This site on a death-on-curing protein from Alphaproteobacteria posed a mixed chemical problem. Its helices presented nonpolar side chains among lysine, arginine and acidic residues, while an adjoining loop offered polar side chains and exposed backbone. A binder had to cover the greasy surface without leaving those polar groups stripped of water and unpaired.

Target sequence: MDEPAIQGRPYVNPPLQAVLDLHGELLAEHGGAPGIRDPGALEASLARPYQLIAYGDERLTIFDLGAAVCASVCRNHPFVDGNKRAAFVALGLVLGLNGFELDAAEREAADIILAFAAGTLTEEALRDWVANHAFDIG

Starting nanobody (VHH) sequence: EVQLVESGGGLVQPGRSLTLSCAASGFTFSDYLAGWYRQAPGKQRELVAAIPNDITSYADSVKGRFTISRDNAKNSIYLQMNSLRPEDTALYYCAAFGWQSDKDEYWGQGTQVTVSS

Modelled complex:
Amino acid sequence: MDEPAIQGRPYVNPPLQAVLDLHGELLAEHGGAPGIRDPGALEASLARPYQLIAYGDERLTIFDLGAAVCASVCRNHPFVDGNKRAAFVALGLVLGLNGFELDAAEREAADIILAFAAGTLTEEALRDWVANHAFDIG
Amino acid sequence: EVQLVESGGGLVQPGRSLTLSCAASGFTFSDYLAGWYRQAPGKQRELVAAIPNDITSYADSVKGRFTISRDNAKNSIYLQMNSLRPEDTALYYCAAFGWQSDKDEYWGQGTQVTVSS
Repeated sequence: MDEPAIQGRPYVNPPLQAVLDLHGELLAEHGGAPGIRDPGALEASLARPYQLIAYGDERLTIFDLGAAVCASVCRNHPFVDGNKRAAFVALGLVLGLNGFELDAAEREAADIILAFAAGTLTEEALRDWVANHAFDIG
Repeated sequence: EVQLVESGGGLVQPGRSLTLSCAASGFTFSDYLAGWYRQAPGKQRELVAAIPNDITSYADSVKGRFTISRDNAKNSIYLQMNSLRPEDTALYYCAAFGWQSDKDEYWGQGTQVTVSS
């Protein structure tokens, strides 16, 4: 298997331990029961970018990958609590490790992710929002 | 104690209008996504309309006919339902969803809307 790449550049996926550490920090700061409810769901959610790269077309972007990980964490509920907050962290890691940063207030990002989790926003709309609010830091 | 109380349902003829109300107590709507869902007999519960601060969403089947609104001073949301059809017949639920905890999900008991000739 060749090294994963997107738009001609190597793709860097969030390490599992980074997501676990940041999730733990969010719980310590804002509350919620600790623990992983479904470790397989967590691994599958973080592996979603590799699946998309393997089967996606050449139009695939980092924004698609970030939105997909965010959506998967929300949908699969891998943690006991704080899954929406973990989805936001995972989105930020996908973007940041690959040269992008969100230019949006935390409250605005929270509203979008909450709308997706509640079923009022599609994954396509989530991806479009990410694309419109992310900028290249490189 | 958190409560969501729906009102305004009833029996109406096709083509008429109703306004549903949902009053919240025990929490403040400002940090919550709030919305209306409905469940017809033998069907799954479905989204009708939702209102976060910056985004309003509608099911395709109700676009142009239904309008959701929020009055933060009264800690309430509303659903204006125009041009009602028999297929709008359902039990209508108010719901609210919070950001911080996955447990911040609240539902009312529902109000019945029946559209019949």

All structures and binding effects described here were predicted by computation, and none was measured. Residues are numbered sequentially along each chain, not by an antibody scheme. Every mutation was made in the binder, and each step was compared with the template, meaning the best design up to that point.

## Step 1: Ile55

Changing Ile55 to Leu in CDR2 left the prediction about level. Both side chains rested against the target's Ile112. They are hydrocarbons of equal size, so this contact seemed indifferent to where the chain branched. The starting design remained the template.

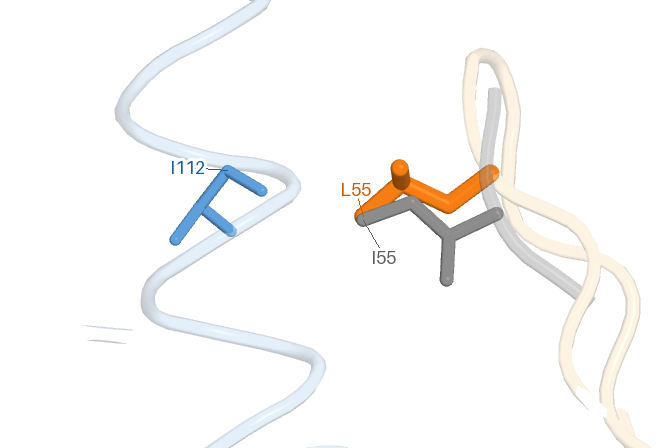
Ile55 to Leu beside target Ile112, with the old side chain in gray, the new one in orange and the target in blue. Here and below, any dashes link polar atoms that lie close in one sampled model; the description keeps to bonds found in a majority of the models.

## Step 2: Trp99

Trp99 to Ile, in CDR3, made the nanobody far less likely to bind, by the model. The tryptophan had lain against the target's Lys84, Arg85, Phe88, Ala110 and Ile113, whereas the variant could not be placed reliably. An indole can cover both nonpolar residues and the aliphatic stems of basic ones, and isoleucine was probably unable to span that surface.

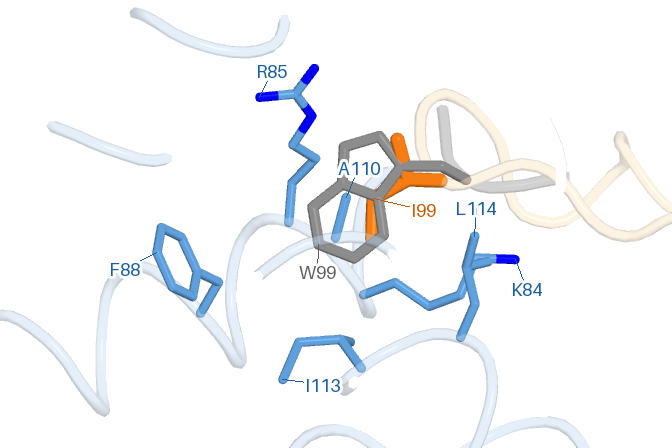
Trp99 to Ile among target Lys84, Arg85, Phe88, Ala110, Ile113 and Leu114.

## Step 3: Phe97, Gln100 and Ser101

Together, Phe97 to Thr, Gln100 to Asp and Ser101 to Asp came out behind in the prediction. In the template, Phe97 touched target Ala118, Gln100 met target His30 and made a backbone hydrogen bond to Arg85, and Ser101 hydrogen-bonded to target Asp81. The variant's binding geometry was uncertain. Added negative charge near Asp81, already close to the binder's Asp102, may have been repulsive, although no mutation was tested separately.

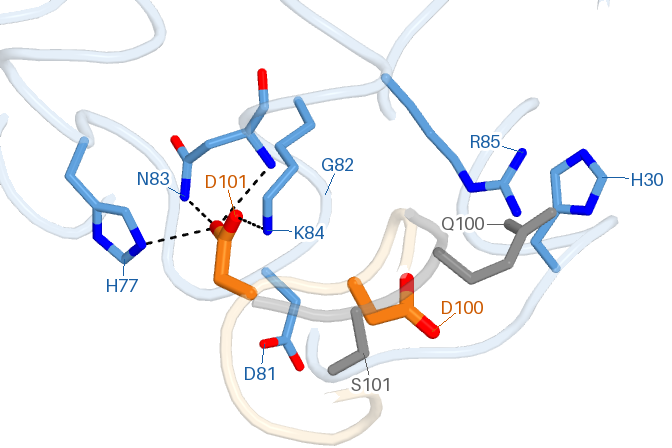
Ser101 to Asp and Gln100 to Asp near target His30, His77 and the stretch from Asp81 to Arg85.

## Step 4: Leu33

With Leu33 to Tyr in CDR1, the design was about as likely to bind as before, by the model. Tyrosine kept the contacts with target Leu114, Ala115 and Ala118 and added a hydrogen bond to Thr120. Elsewhere, binder Tyr37, Pro52 and Gln100 gained packing, but Tyr37 lost its hydrogen bond to the backbone of target Ala118, and binder Ala50 left Thr120. The gains and losses may have cancelled, and Leu33 stayed.

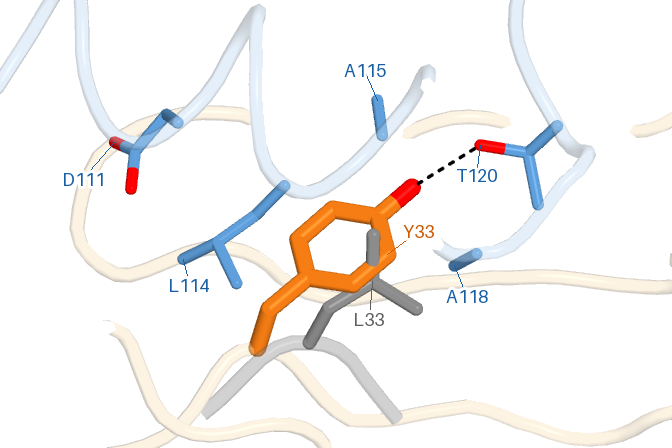
Leu33 to Tyr facing target Asp111, Leu114, Ala115, Ala118 and Thr120.

## Step 5: Pro52

Pro52 to Val, in CDR2, came out far ahead in the prediction. Proline had made no consistent contact with the target, while valine settled against its Asp111. That packing alone seemed a modest explanation for so large a gain. Replacing proline also restores a backbone NH and frees the main chain, which may have let CDR2 fit the helix better. The Val52 design became the template.

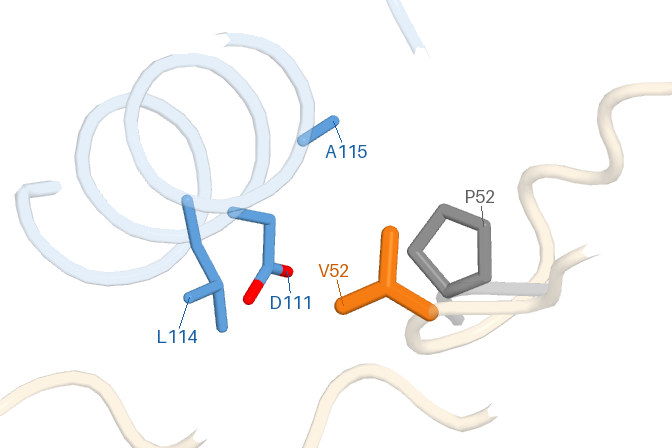
Pro52 to Val next to target Asp111, Leu114 and Ala115.

## Step 6: Phe97, Gly98 and Ser101

A variant carrying Phe97 to Tyr, Gly98 to Tyr and Ser101 to Gly was far less likely to bind, by the model. Phe97 had contacted target Ala118, Gly98 and Ser101 had made backbone hydrogen bonds to target Lys84, and Ser101 had also bonded to Asp81. No dependable complex emerged for the variant. A ring in place of glycine could have distorted CDR3, and the serine hydroxyl was gone, but these effects could not be separated.

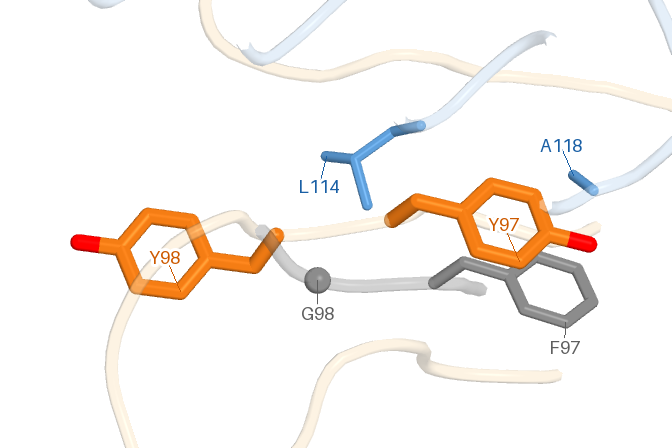
Phe97 to Tyr and Gly98 to Tyr with target Leu114 and Ala118.

## Step 7: Gln100

Gln100 to Tyr came out neither ahead nor behind in the prediction. Glutamine had touched target His30 and hydrogen-bonded to Arg85. Tyrosine lay against both and made a backbone hydrogen bond to Arg85. The position evidently had room for a ring but drew no clear benefit from it here, so the template kept Gln100.

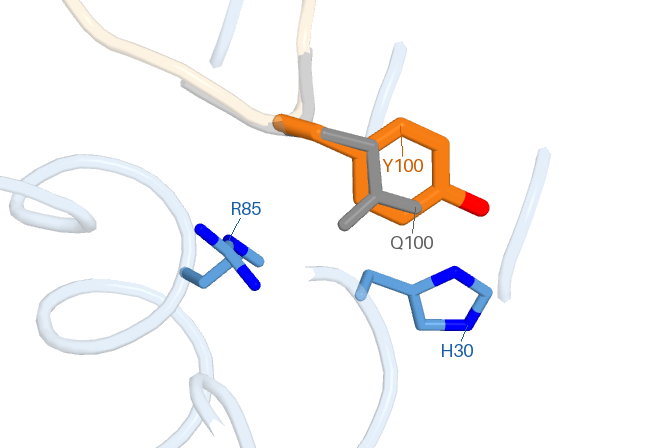
Gln100 to Tyr alongside target His30 and Arg85.

## Step 8: Ile55

Ile55 to Leu, now on the Val52 template, again left the predicted likelihood of binding essentially unchanged. Either residue only grazed target Ile112, which suggested that the swap had little contact to alter. Isoleucine was retained.

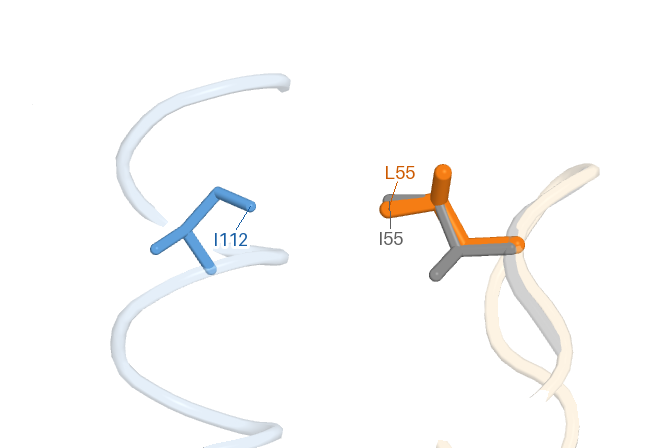
Ile55 to Leu near target Ile112.

## Step 9: Val52, Asn53 and Gly98

Combining Val52 to Ile, Asn53 to Tyr and Gly98 to Asn put the design far behind in the prediction. The template had held target Asp111 through packing by Val52 and a hydrogen bond from Asn53, while the Gly98 backbone bonded to target Lys84. The model could not position the variant with confidence. Larger residues around Asp111 or the loss of glycine in CDR3 might each have been responsible.

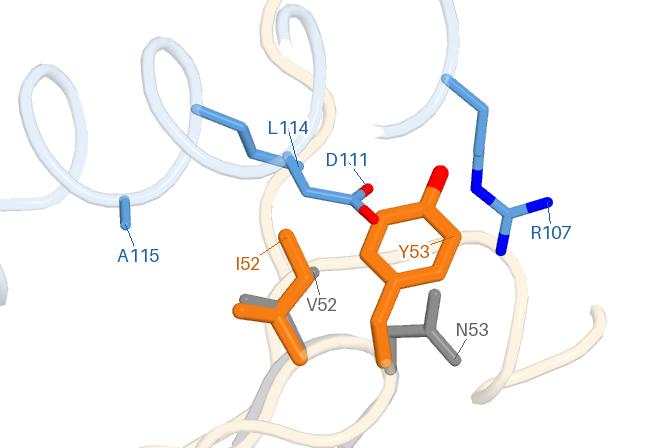
Asn53 to Tyr and Val52 to Ile, overlaid on the template's pose, with target Arg107, Asp111, Leu114 and Ala115.

## Step 10: Asp31, Leu33 and Trp99

After Asp31 to Tyr, Leu33 to Val and Trp99 to Tyr, the model rated the nanobody far less likely to bind. Asp31 had lacked a stable target partner, but Leu33 had covered target Leu114, Ala115, Ala118 and Thr120, and Trp99 had occupied the patch around target Phe88. The variant had no trustworthy placement. Shrinking two packing residues at once plausibly cost nonpolar coverage, though each mutation's share was unknown.

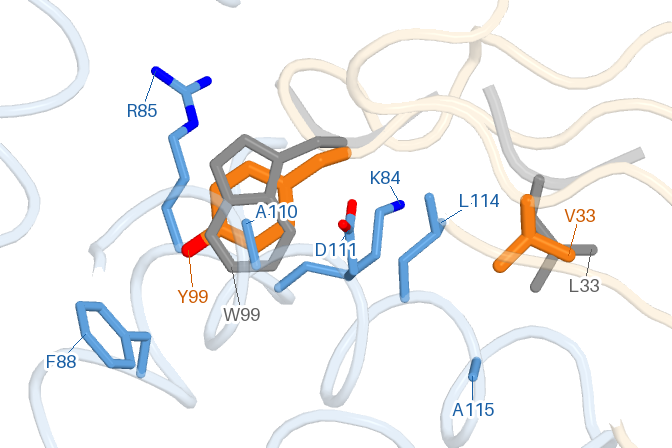
Trp99 to Tyr and Leu33 to Val with target Lys84, Arg85, Phe88, Ala110, Asp111, Leu114 and Ala115.

## Step 11: Asn53, Phe97 and Trp99

Asn53 to Tyr, Phe97 to Ile and Trp99 to Asp fell far behind the template in the prediction. The original residues had engaged the target's Asp111, Ala118 and Phe88 patch, respectively, and the new contacts were too uncertain to read. Aspartate might seem a match for target Lys84 and Arg85, but it offers little nonpolar surface and is costly to bury. That reading agreed with step 2, although the other mutations may have contributed.

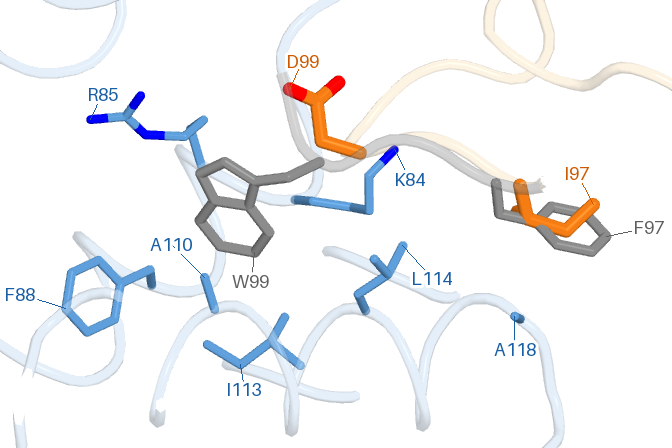
Trp99 to Asp and Phe97 to Ile, overlaid on the template's pose, with target residues including Lys84, Arg85, Phe88 and Ala118.

## Step 12: Ser57, Gln100 and Lys103

Ser57 to Gly, Gln100 to Tyr and Lys103 to Leu made the design more likely to bind, by the model. Gly57 gave up serine's hydrogen bond to the backbone of target Thr120. Tyr100 lay against target His30 and Arg85 as in step 7, and Leu103, like the lysine, only brushed target Asp81. Meanwhile, binder Trp99 gained a hydrogen bond to target Glu106 and contact with Leu114, while binder Ala50 and Phe97 lost their packing against Thr120 and Ala118.

A better-seated tryptophan may have outweighed those losses. Tyr100 had been neutral alone, so the gain presumably involved the other mutations or the combination. All three were carried into the new template.

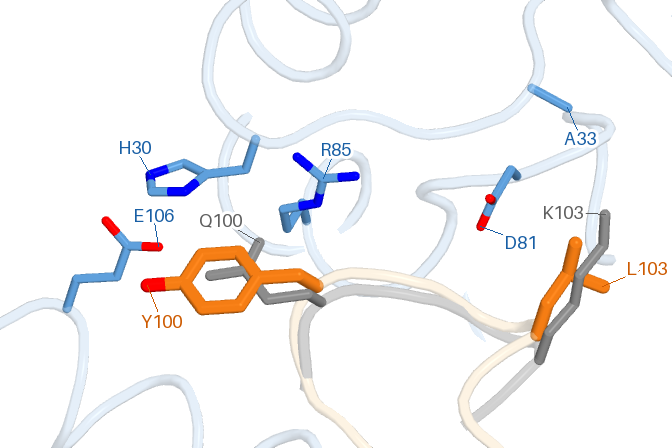
Gln100 to Tyr and Lys103 to Leu with target His30, Ala33, Asp81, Arg85 and Glu106.

## Step 13: Ile55, Phe97 and Gly98

The set of Ile55 to Leu, Phe97 to Leu and Gly98 to Ser came out behind in the prediction. Leu55 kept contact with target Asp111 but not Ile112. Leu97 reached target Ala118, where phenylalanine had only skimmed Leu114, and Ser98 preserved the backbone bond to target Lys84. Binder Leu103 gained packing against Asp81, but Trp99 lost its contacts with target Glu106 and Leu114. The new leucine contacts apparently did not make up for the losses.

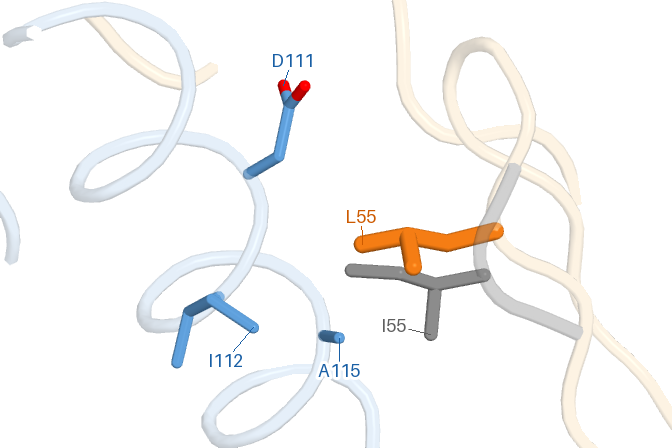
Ile55 to Leu beside target Asp111, Ile112 and Ala115.

## Step 14: Gly98

On its own, Gly98 to Ser left the nanobody less likely to bind, by the model. The backbone bond to target Lys84 survived, and binder Leu103 again met Asp81. However, binder Trp99 lost its hydrogen bond to target Glu106, and binder Ile55 lost contact with Ile112. Serine could therefore have accounted for much of step 13, perhaps because even a small side chain shifted the loop beside the tryptophan.

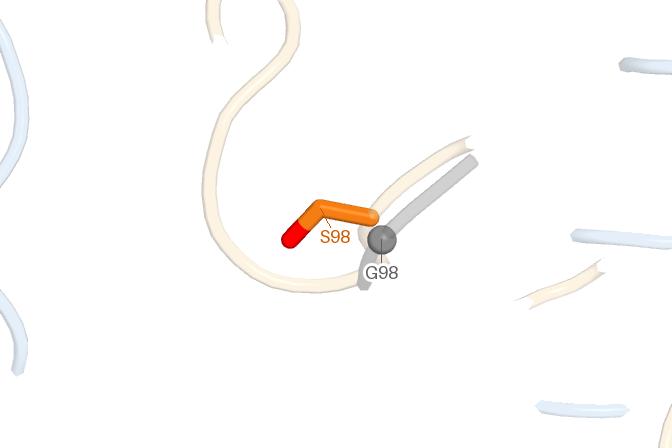
Gly98 to Ser, with no target residue near enough to be drawn.

## Step 15: Ser101

Mutating Ser101 to Ile sent the design far behind in the prediction. Serine had hydrogen-bonded to target Asp81, and the variant found no convincing fit. Isoleucine has no hydroxyl and would bring a branched hydrocarbon up to a carboxylate, so lost bonding and crowding were both plausible causes.

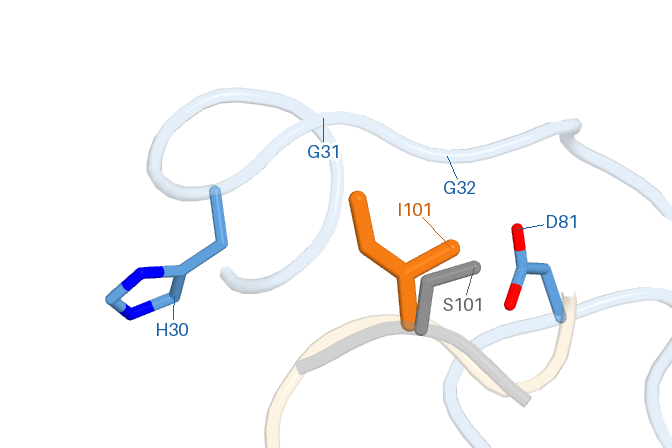
Ser101 to Ile near target His30, Gly31, Gly32 and Asp81.

## Step 16: Gly98

Gly98 to Leu gave a design far less likely to bind, by the model. As with serine, the backbone bond to target Lys84 persisted, binder Leu103 gained contact with Asp81, and binder Trp99 lost its bond to Glu106. These contacts did not explain why leucine fared worse than serine. Greater bulk may have strained a loop conformation suited to glycine, and the template was left unchanged.

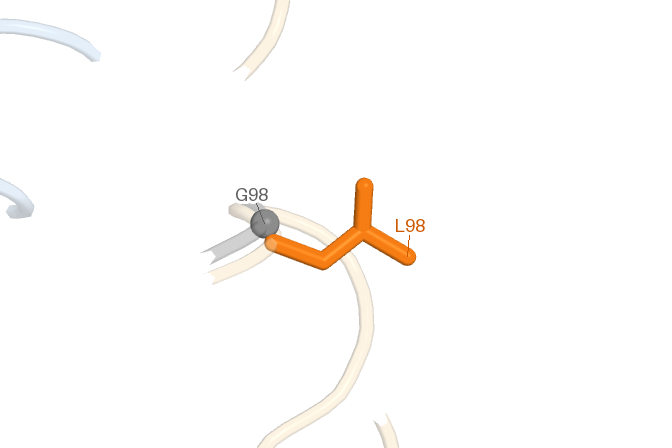
Gly98 to Leu, with no target residue within drawing distance.

## What the predictions favored

The best design overall was the template from step 12, carrying Pro52 to Val, Ser57 to Gly, Gln100 to Tyr and Lys103 to Leu. It came out far ahead of the start in the prediction, with a confidently modelled interface.

Final sequence: EVQLVESGGGLVQPGRSLTLSCAASGFTFSDYLAGWYRQAPGKQRELVAAIVNDITGYADSVKGRFTISRDNAKNSIYLQMNSLRPEDTALYYCAAFGWYSDLDEYWGQGTQVTVSS

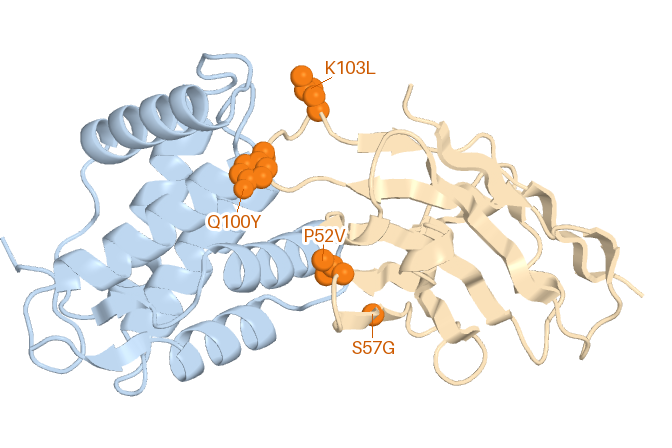
The final complex, with the target in pale blue, the binder in pale orange and the side chains that differ from the start as orange spheres.

The predictions favored an interface centred on CDR3. They preferred glycine at binder position 98, a broad indole at 99 to cover the target's Phe88 patch and bond to Glu106, and a small hydrogen-bond donor at 101 facing target Asp81. Position 100 accepted glutamine or tyrosine against target His30 and Arg85. Binder Asp102, never varied, formed a salt bridge with target Lys84 and hydrogen bonds along Asp81, Gly82 and Asn83.

Outside CDR3, the model strongly preferred valine to proline at binder position 52, where it joined Asn53 in contacting target Asp111. Leucine or tyrosine at 33 covered target Leu114, Ala115 and Ala118, isoleucine or leucine served at 55, and the untested framework residue Leu47 rested on target Thr120. The changes to avoid, by these predictions, were adding a side chain at 98, replacing Trp99 with something smaller, putting a bulky hydrocarbon at 101 and, less certainly, adding more acidic residues near the target's Asp81.